# Mutations in a minibinder against 4-hydroxy-4-methyl-2-oxoglutarate aldolase

A histidine on a β-strand marks the site addressed on the target, 4-hydroxy-4-methyl-2-oxoglutarate aldolase from Cactaceae. The site also includes two phenylalanines, a tryptophan and glycine-containing loops. The binder is a helical protein of 87 residues.

Target sequence: MVATTDICDANPSLLKTGELRVLLPLFQSYGKRRAFHGPVVTVKVFEDNVLVRQFLEEEKAAHRGEVLVVDGGGSRWCALLGGNLAQLAQDNGWAGIVVNGCVRDVDEINECDIGVKALGPSPVKSQKKGEGEKHVTVHFAGAVINDGDWLWADSDGILVSPSQLGC

Starting binder sequence: SSEEEKERMRRFFKKVNSNLYAIFEAIIELEEKVQASGKPSREQLYDIQSYRLTLAVKEYQFEENEEVLKEIKKLQEILEKLAEKSQ

Backbone model:
């Protein structure tokens, strides 16, 4: 994977136009994979992880190399992702998960070969009403993120672009 | 006025990027729903402020401005308070 710093250095005009988006530095890193990238699959939820589970347990080659972007509305009242879902993501070949919300079972997540960005930990599990929307545009951390965008994440930050960069 | 500022921002975002125009229209729609309900949910409040933060960051990237930077910092503080449980 090309570093986020290198992508930014190579594309100053895309930064200025807003085509290349830099998420504000709100996220902590979890999981063994410190750097990840891939095409974006979006889901918008609020304190309810049923749709998150549906994506992560969809398996085989359905989402291999993709990044699940979970807009949880920034809520820190519960976790949207735990150890079991991180294991499912690893086993089903996801490149990583970006969560605008919280995670739990951090020690278990950190044993998985998966990259996770999240606002922080919460020990409280989410509701299971099944509400939310899949494949919708989401907005958080100062950025717009569309389903089908490309995302890069590493220790220096998170980038989003409508096209694949750094090839 | 507020309405003049909204229309100026519409023209700006439509000129710069059609996705930003759609985001600005979504903010207006959400604000109208909130006013009509009289009792916004936490999710609606997050969405409004998150959309505003997105637009402010894009405005700052297009042309750096101290007032826009202050707005970004204010919006981040608002979002952080909305994200936390009441003490």
């Amino acid at each position: 994977m090309v570093a986020t710093t290198d992508i930014c250095d190579a594309n100053p005009s895309l930064l200025k136009t807003g085509e290349l988006r830099v998420l504000l530095p709100l996220f902590q890193s979890y999981g063994k994979r410190r750097a990840f990238h891939g095409p974006v699959v979006t889901v918008k939820v609020f304190e309810d992880n049923v749709l998150v589970r549906q994506f992560l347990e969809e398996e085989k080659a359905a989402h291999r190399g993709e990044v699940l972007v979970v807009d949880g509305g920034g809520s820190r009242w519960c976790a949207l992702l735990g150890g079991n879902l991180a294991q499912l993501a690893q086993d089903n070949g996801w490149a990583g998960i970006v969560v605008n919300g919280c995670v739990r079972d951090v020690d278990e997540i950190n044993e998985c070969d998966i990259g996770v960005k999240a606002l922080g930990p919460s020990p409280v599990k989410s509701q299971k009403k099944g509400e939310g929307e899949k494949h919708v545009t989401v907005h958080f951390a100062g950025a717009v993120i569309n389903d089908g965008d490309w995302l890069w994440a590493d220790s220096d930050g998170i980038l989003v672009s409508p096209s694949q960069l750094g090839c | 006025s507020s309405e003049e500022e909204k229309e100026r921002m519409r023209r700006f975002f439509k000129k710069v990027n059609s996705n930003l125009y759609a985001i600005f229209e979504a903010i207006i729609e959400l604000e109208e729903k909130v006013q009509a309900s009289g009792k916004p949910s936490r999710e609606q409040l997050y969405d409004i402020q998150s959309y505003r933060l997105t637009l402010a960051v894009k405005e700052y990237q297009f042309e750096e401005n101290e007032e826009v930077l202050k707005e970004i910092k204010k919006l981040q503080e608002i979002l952080e308070k909305l994200a936390e449980k009441s003490q």

All structures and binding outcomes here are predictions, with no experimental measurements behind them. Each design adds one mutation to the template, the best binder so far, and is compared with it.

## Design 1: Ser50Asn

Ser50, in binder helix 3, hydrogen-bonds to the backbone of target His139. With Ser50Asn installed, the design is predicted to be a far superior binder and becomes the template. Asn50 bonds instead to the backbone of target Gly73 and rests against Phe140, while binder Ala83 loses a backbone hydrogen bond to target Arg76. The larger amide probably bridges the gap to the target better.

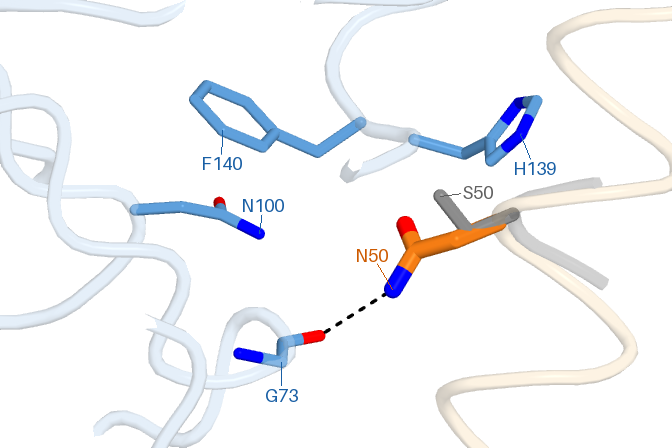
Ser50Asn, with the old side chain gray, the new one orange, and target Gly73, His139 and Phe140 blue. Only one of the repeated predictions is pictured each time, with dashes for its possible hydrogen bonds; the text follows the consensus of the predictions, so the two can differ.

## Design 2: Glu43Lys

Glu43, early in binder helix 3, lies against target Phe46. Swapped into the template, Glu43Lys severely impairs predicted binding. Lys43 keeps that contact but brings a positive charge close to target Lys44, so repulsion likely contributes. Binder Thr54 also loses contact with target Ala143.

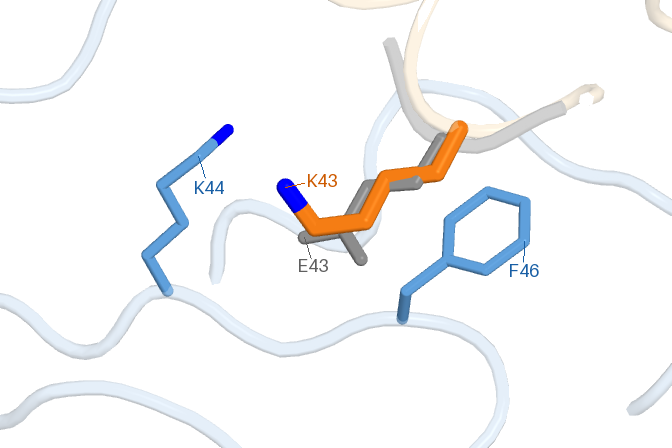
Glu43Lys beside target Lys44 and Phe46.

## Design 3: Asn50Val

Binder Asn50 engages the target's Gly73 backbone and Phe140. Predicted affinity after Asn50Val is greatly reduced. The variant cannot be placed reliably on the target, so its contacts are unknown. Valine's branched, nonpolar side chain cannot make the hydrogen bond, which may account for the loss.

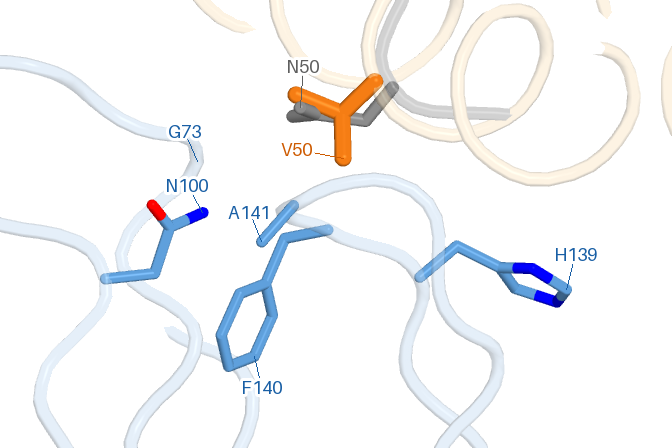
Asn50Val overlaid on the template's pose, near target Gly73, His139 and Phe140.

## Design 4: Asn50Gln

Asn50Gln lengthens by one methylene the binder side chain that reaches target Gly73 and Phe140. The computed outcome is a loss of binding. Gln50 still touches Phe140 but lacks the backbone hydrogen bond, and binder Thr54 parts from target His139. The amide apparently has to sit at asparagine's distance from the helix.

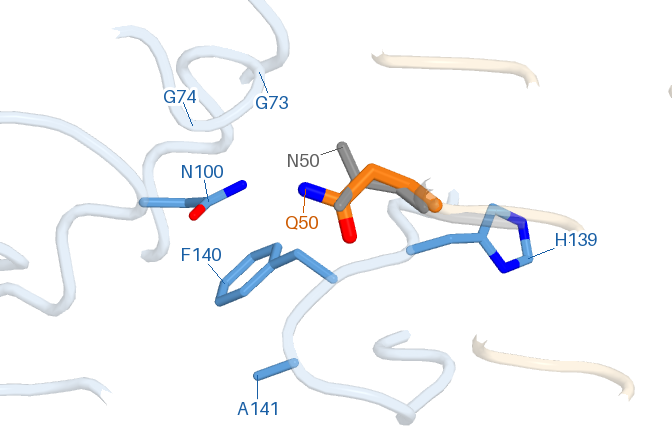
Asn50Gln among target Gly73, Gly74, His139 and Phe140.

## Design 5: Glu43Gln

Glu43Gln neutralizes the binder glutamate resting on target Phe46. According to the prediction, this variant binds worse than the template. The Phe46 contact persists, binder Arg42 gains a hydrogen bond to target Ser75, and binder Thr54 loses target Ala143. These mixed changes do not clearly explain the decline.

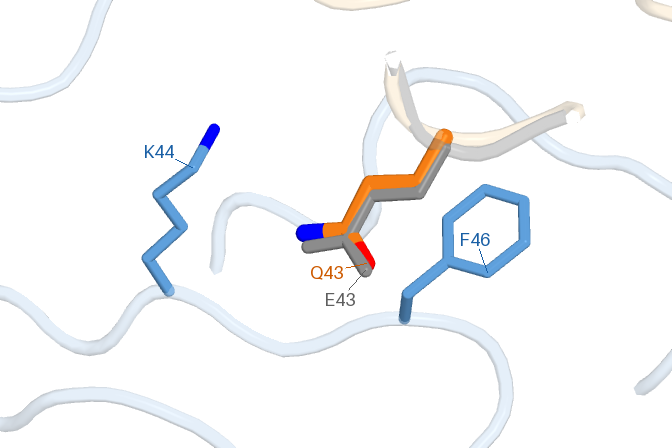
Glu43Gln with target Lys44 and Phe46.

## Design 6: Asp47Asn

Asp47, in binder helix 3, forms a salt bridge with target Lys44. With Asp47Asn installed, the design is expected to be an inferior binder. Asn47 still hydrogen-bonds to the lysine. Because the two side chains are nearly identical in shape, the missing charge attraction is the likely cause.

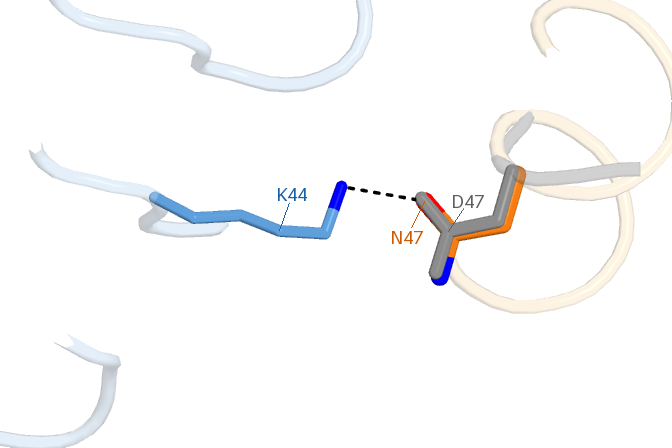
Asp47Asn next to target Lys44.

## Design 7: Asn50Glu

Asn50Glu puts an acid where the binder's amide meets target Gly73 and Phe140. Introduced into the template, it sharply impairs modelled binding. No dependable bound arrangement emerges. Glutamate is longer than asparagine, its carboxylate cannot donate a hydrogen bond, and its charge may be costly to bury near target Asp71.

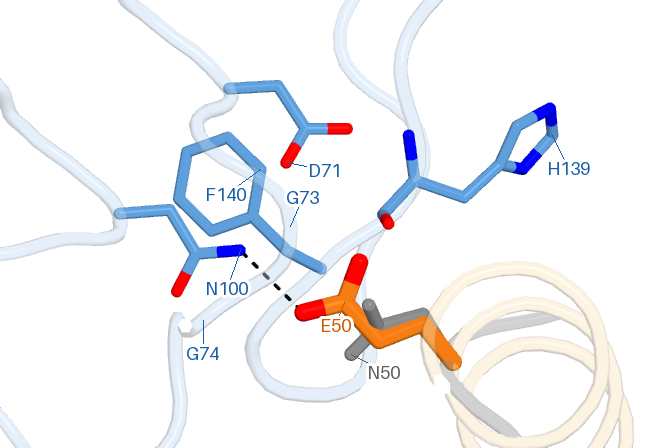
Asn50Glu near target Asp71, Gly73, His139 and Phe140.

## Design 8: Thr54Leu

Thr54, in binder helix 3, contacts target His139, Gly142, Ala143 and Val144. Predicted affinity after Thr54Leu is greatly improved, and the mutation is carried forward. Leu54 touches the same residues, probably covering this largely nonpolar patch more fully without burying a hydroxyl.

Nearby contacts shift too. Binder Asn19 gains a hydrogen bond to the backbone of target Gly18, and binder Asn19 and Ile23 both reach target Val144. Binder Ile23, Arg42 and Leu53 lose contact with target His139, Trp77 and Gly142, respectively.

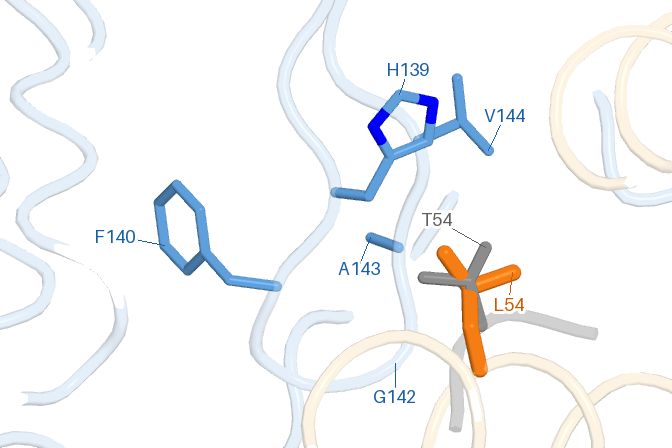
Thr54Leu against target His139, Gly142, Ala143 and Val144.

## Design 9: Glu43Pro

Glu43Pro replaces the binder glutamate on target Phe46 with a rigid ring. The predicted outcome is no real change in binding, and the template keeps Glu43. Pro43 also lies against Phe46, so negative charge appears dispensable here. Proline is often tolerated in a helix's first turn, which may explain why it costs nothing evident.

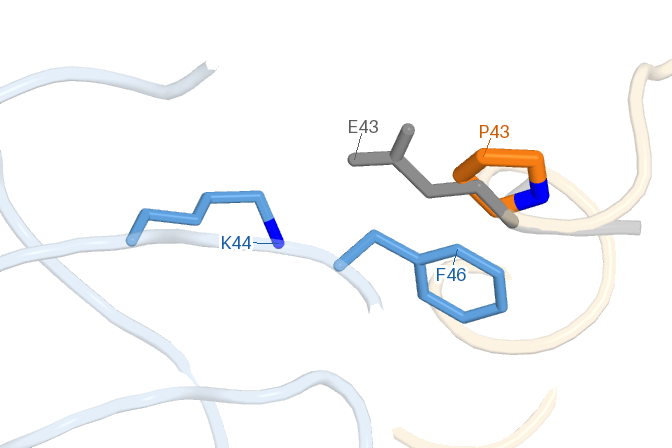
Glu43Pro alongside target Lys44 and Phe46.

## Design 10: Tyr46Phe

Tyr46, in binder helix 3, contacts target Phe46, Gly73, Gly74 and Ser75 and hydrogen-bonds to Trp77. According to the prediction, the Tyr46Phe variant binds worse than the template. The ring keeps its packing partners but loses the bond to Trp77, suggesting that the hydroxyl itself contributes.

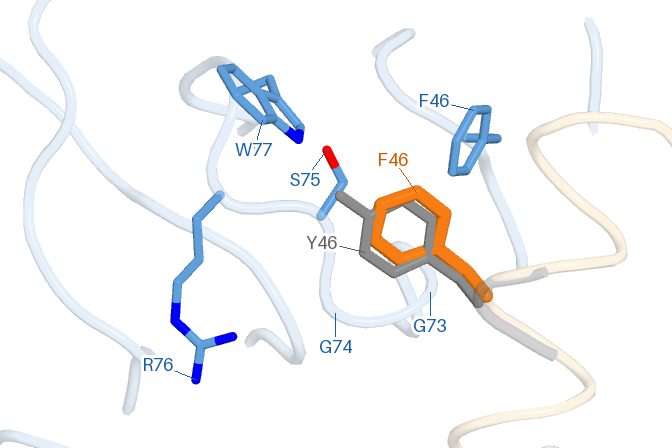
Binder mutation Tyr46Phe with target Phe46, Gly73, Ser75 and Trp77.

## Design 11: Glu43Val

Binder Glu43 leans on target Phe46. With Glu43Val installed, the design is predicted to be a far inferior binder. Val43 retains the contact, binder Leu54 gains target Phe140, and binder Gln61 loses its hydrogen bond to the backbone of target Thr17. Every residue tried here touches Phe46, so the difference may lie in helix geometry: glutamate and proline generally suit a first turn better than glutamine, lysine or valine.

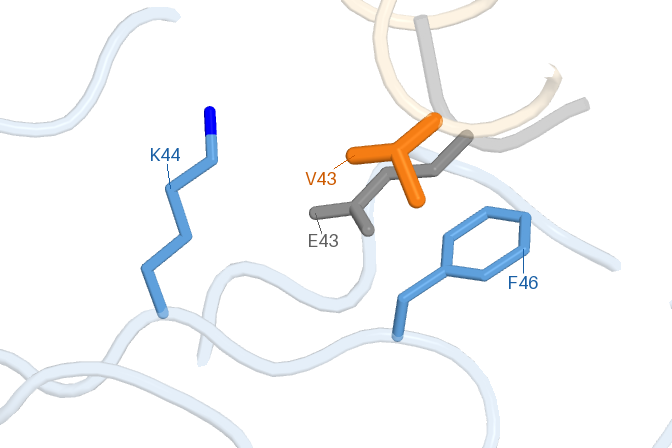
Glu43Val near target Lys44 and Phe46.

## Design 12: Leu54Arg

Binder Leu54 covers target His139, Gly142, Ala143 and Val144. Swapped into the template, Leu54Arg drastically impairs predicted binding. The modelled complex is too uncertain for contacts to be assigned. A long, charged side chain presumably fits poorly on a patch that favors leucine over threonine.

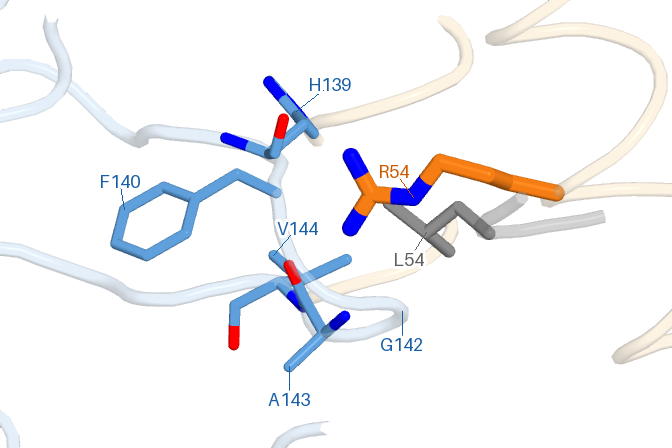
Leu54Arg overlaid on the template's pose, with target His139, Gly142, Ala143 and Val144.

## Design 13: Asn17Ser

Asn17, in a binder loop, only grazes target Thr17. Computed affinity after Asn17Ser is essentially unchanged, and Asn17 stays. Ser17 makes no persistent target contact, which suggests that this peripheral position contributes little.

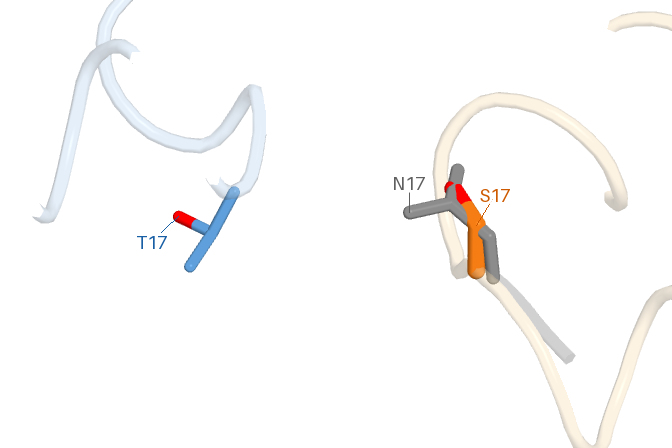
Binder mutation Asn17Ser beside target Thr17.

## Design 14: Tyr46Leu

Binder Tyr46 spans target Phe46 and Gly73 through Ser75 while bonding to Trp77. The predicted outcome of Tyr46Leu is a large loss of binding. Leucine keeps target Phe46 and Ser75 but loses both glycines and the hydrogen bond, while binder Leu54 gains target Phe140. The milder loss with phenylalanine implies that the flat ring matters as well as the hydroxyl.

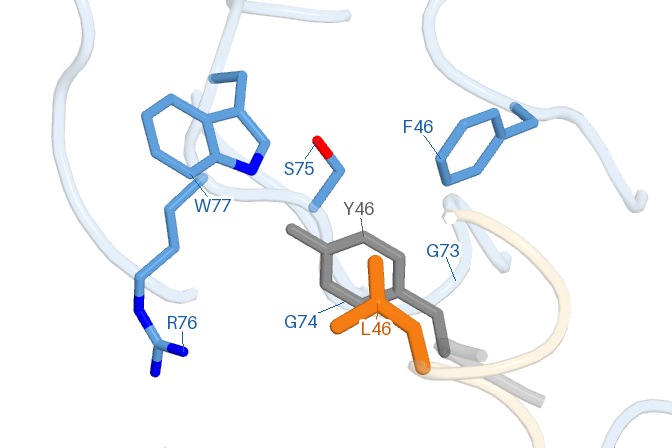
Binder mutation Tyr46Leu with target Phe46, Gly73, Gly74, Ser75 and Trp77.

## Design 15: Ala22Ser

Ala22, in binder helix 2, makes only glancing contact with target His139 and Val144. According to the prediction, the Ala22Ser variant binds better than the template, which it replaces. Ser22 hydrogen-bonds to His139 and settles against Val144. The hydroxyl seems to supply a polar partner for the histidine with little added bulk.

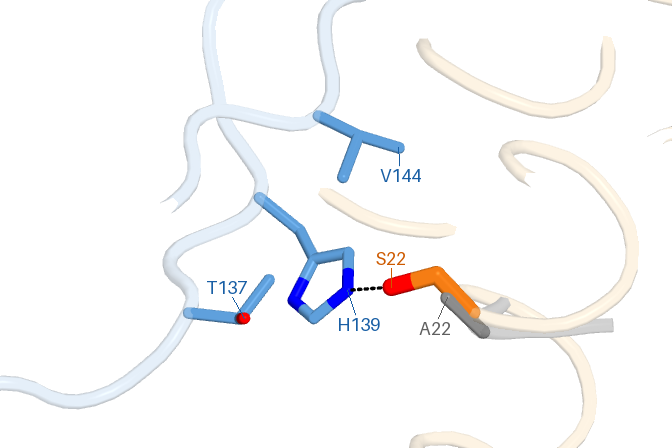
Ala22Ser near target Thr137, His139 and Val144.

## Design 16: Ile23Leu

Ile23, in binder helix 2, contacts target His139 in the current template. With Ile23Leu installed, the design is expected to be a roughly equivalent binder, and Ile23 is retained. Leu23 only brushes His139, and binder Ser22 loses its contact with target Val144, so neither packing interaction appears decisive.

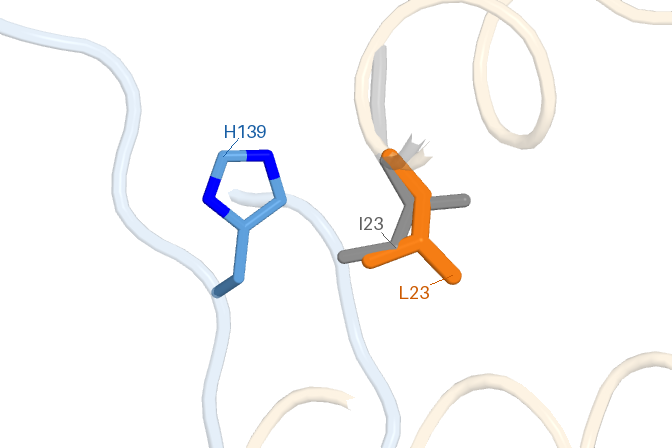
Ile23Leu next to target His139.

## The final design and what the target wants

The best design is Ala22Ser + Ser50Asn + Thr54Leu, which is predicted to bind far better than the starting binder and has a confidently modelled interface.

Final binder sequence: SSEEEKERMRRFFKKVNSNLYSIFEAIIELEEKVQASGKPSREQLYDIQNYRLLLAVKEYQFEENEEVLKEIKKLQEILEKLAEKSQ

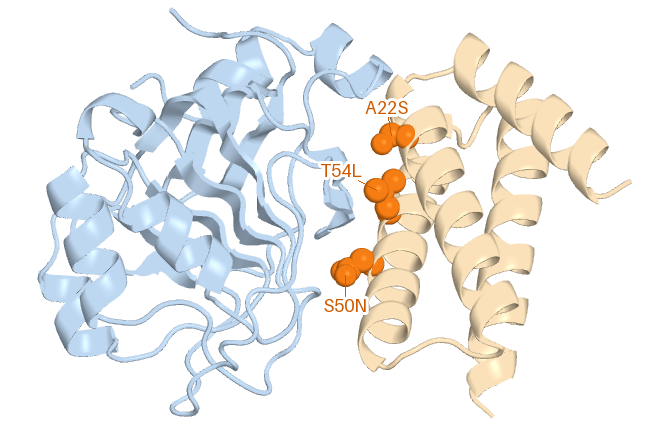
The final complex, with the target pale blue, the binder pale orange and the side chains of Ala22Ser + Ser50Asn + Thr54Leu as orange spheres.

The predictions favor an interface carried by binder helix 3. Position 50 wants asparagine, whose amide reaches the backbone of target Gly73 beside Phe140. Position 54 wants a nonpolar side chain such as leucine over target His139 and Gly142 through Val144. Position 46 prefers tyrosine, with its ring against the target's Gly73 and Gly74 and its hydroxyl bonded to Trp77. Position 47 prefers an acid facing target Lys44. From helix 2, a small polar serine at position 22 adds a hydrogen bond to target His139.

Binder position 43 accepts glutamate or proline, and positions 17 and 23 tolerate the conservative mutations tried. The predictions disfavor lysine, valine or glutamine at 43, loss of the ring or hydroxyl at 46, neutralization of 47, longer or nonpolar side chains at 50, and arginine at 54.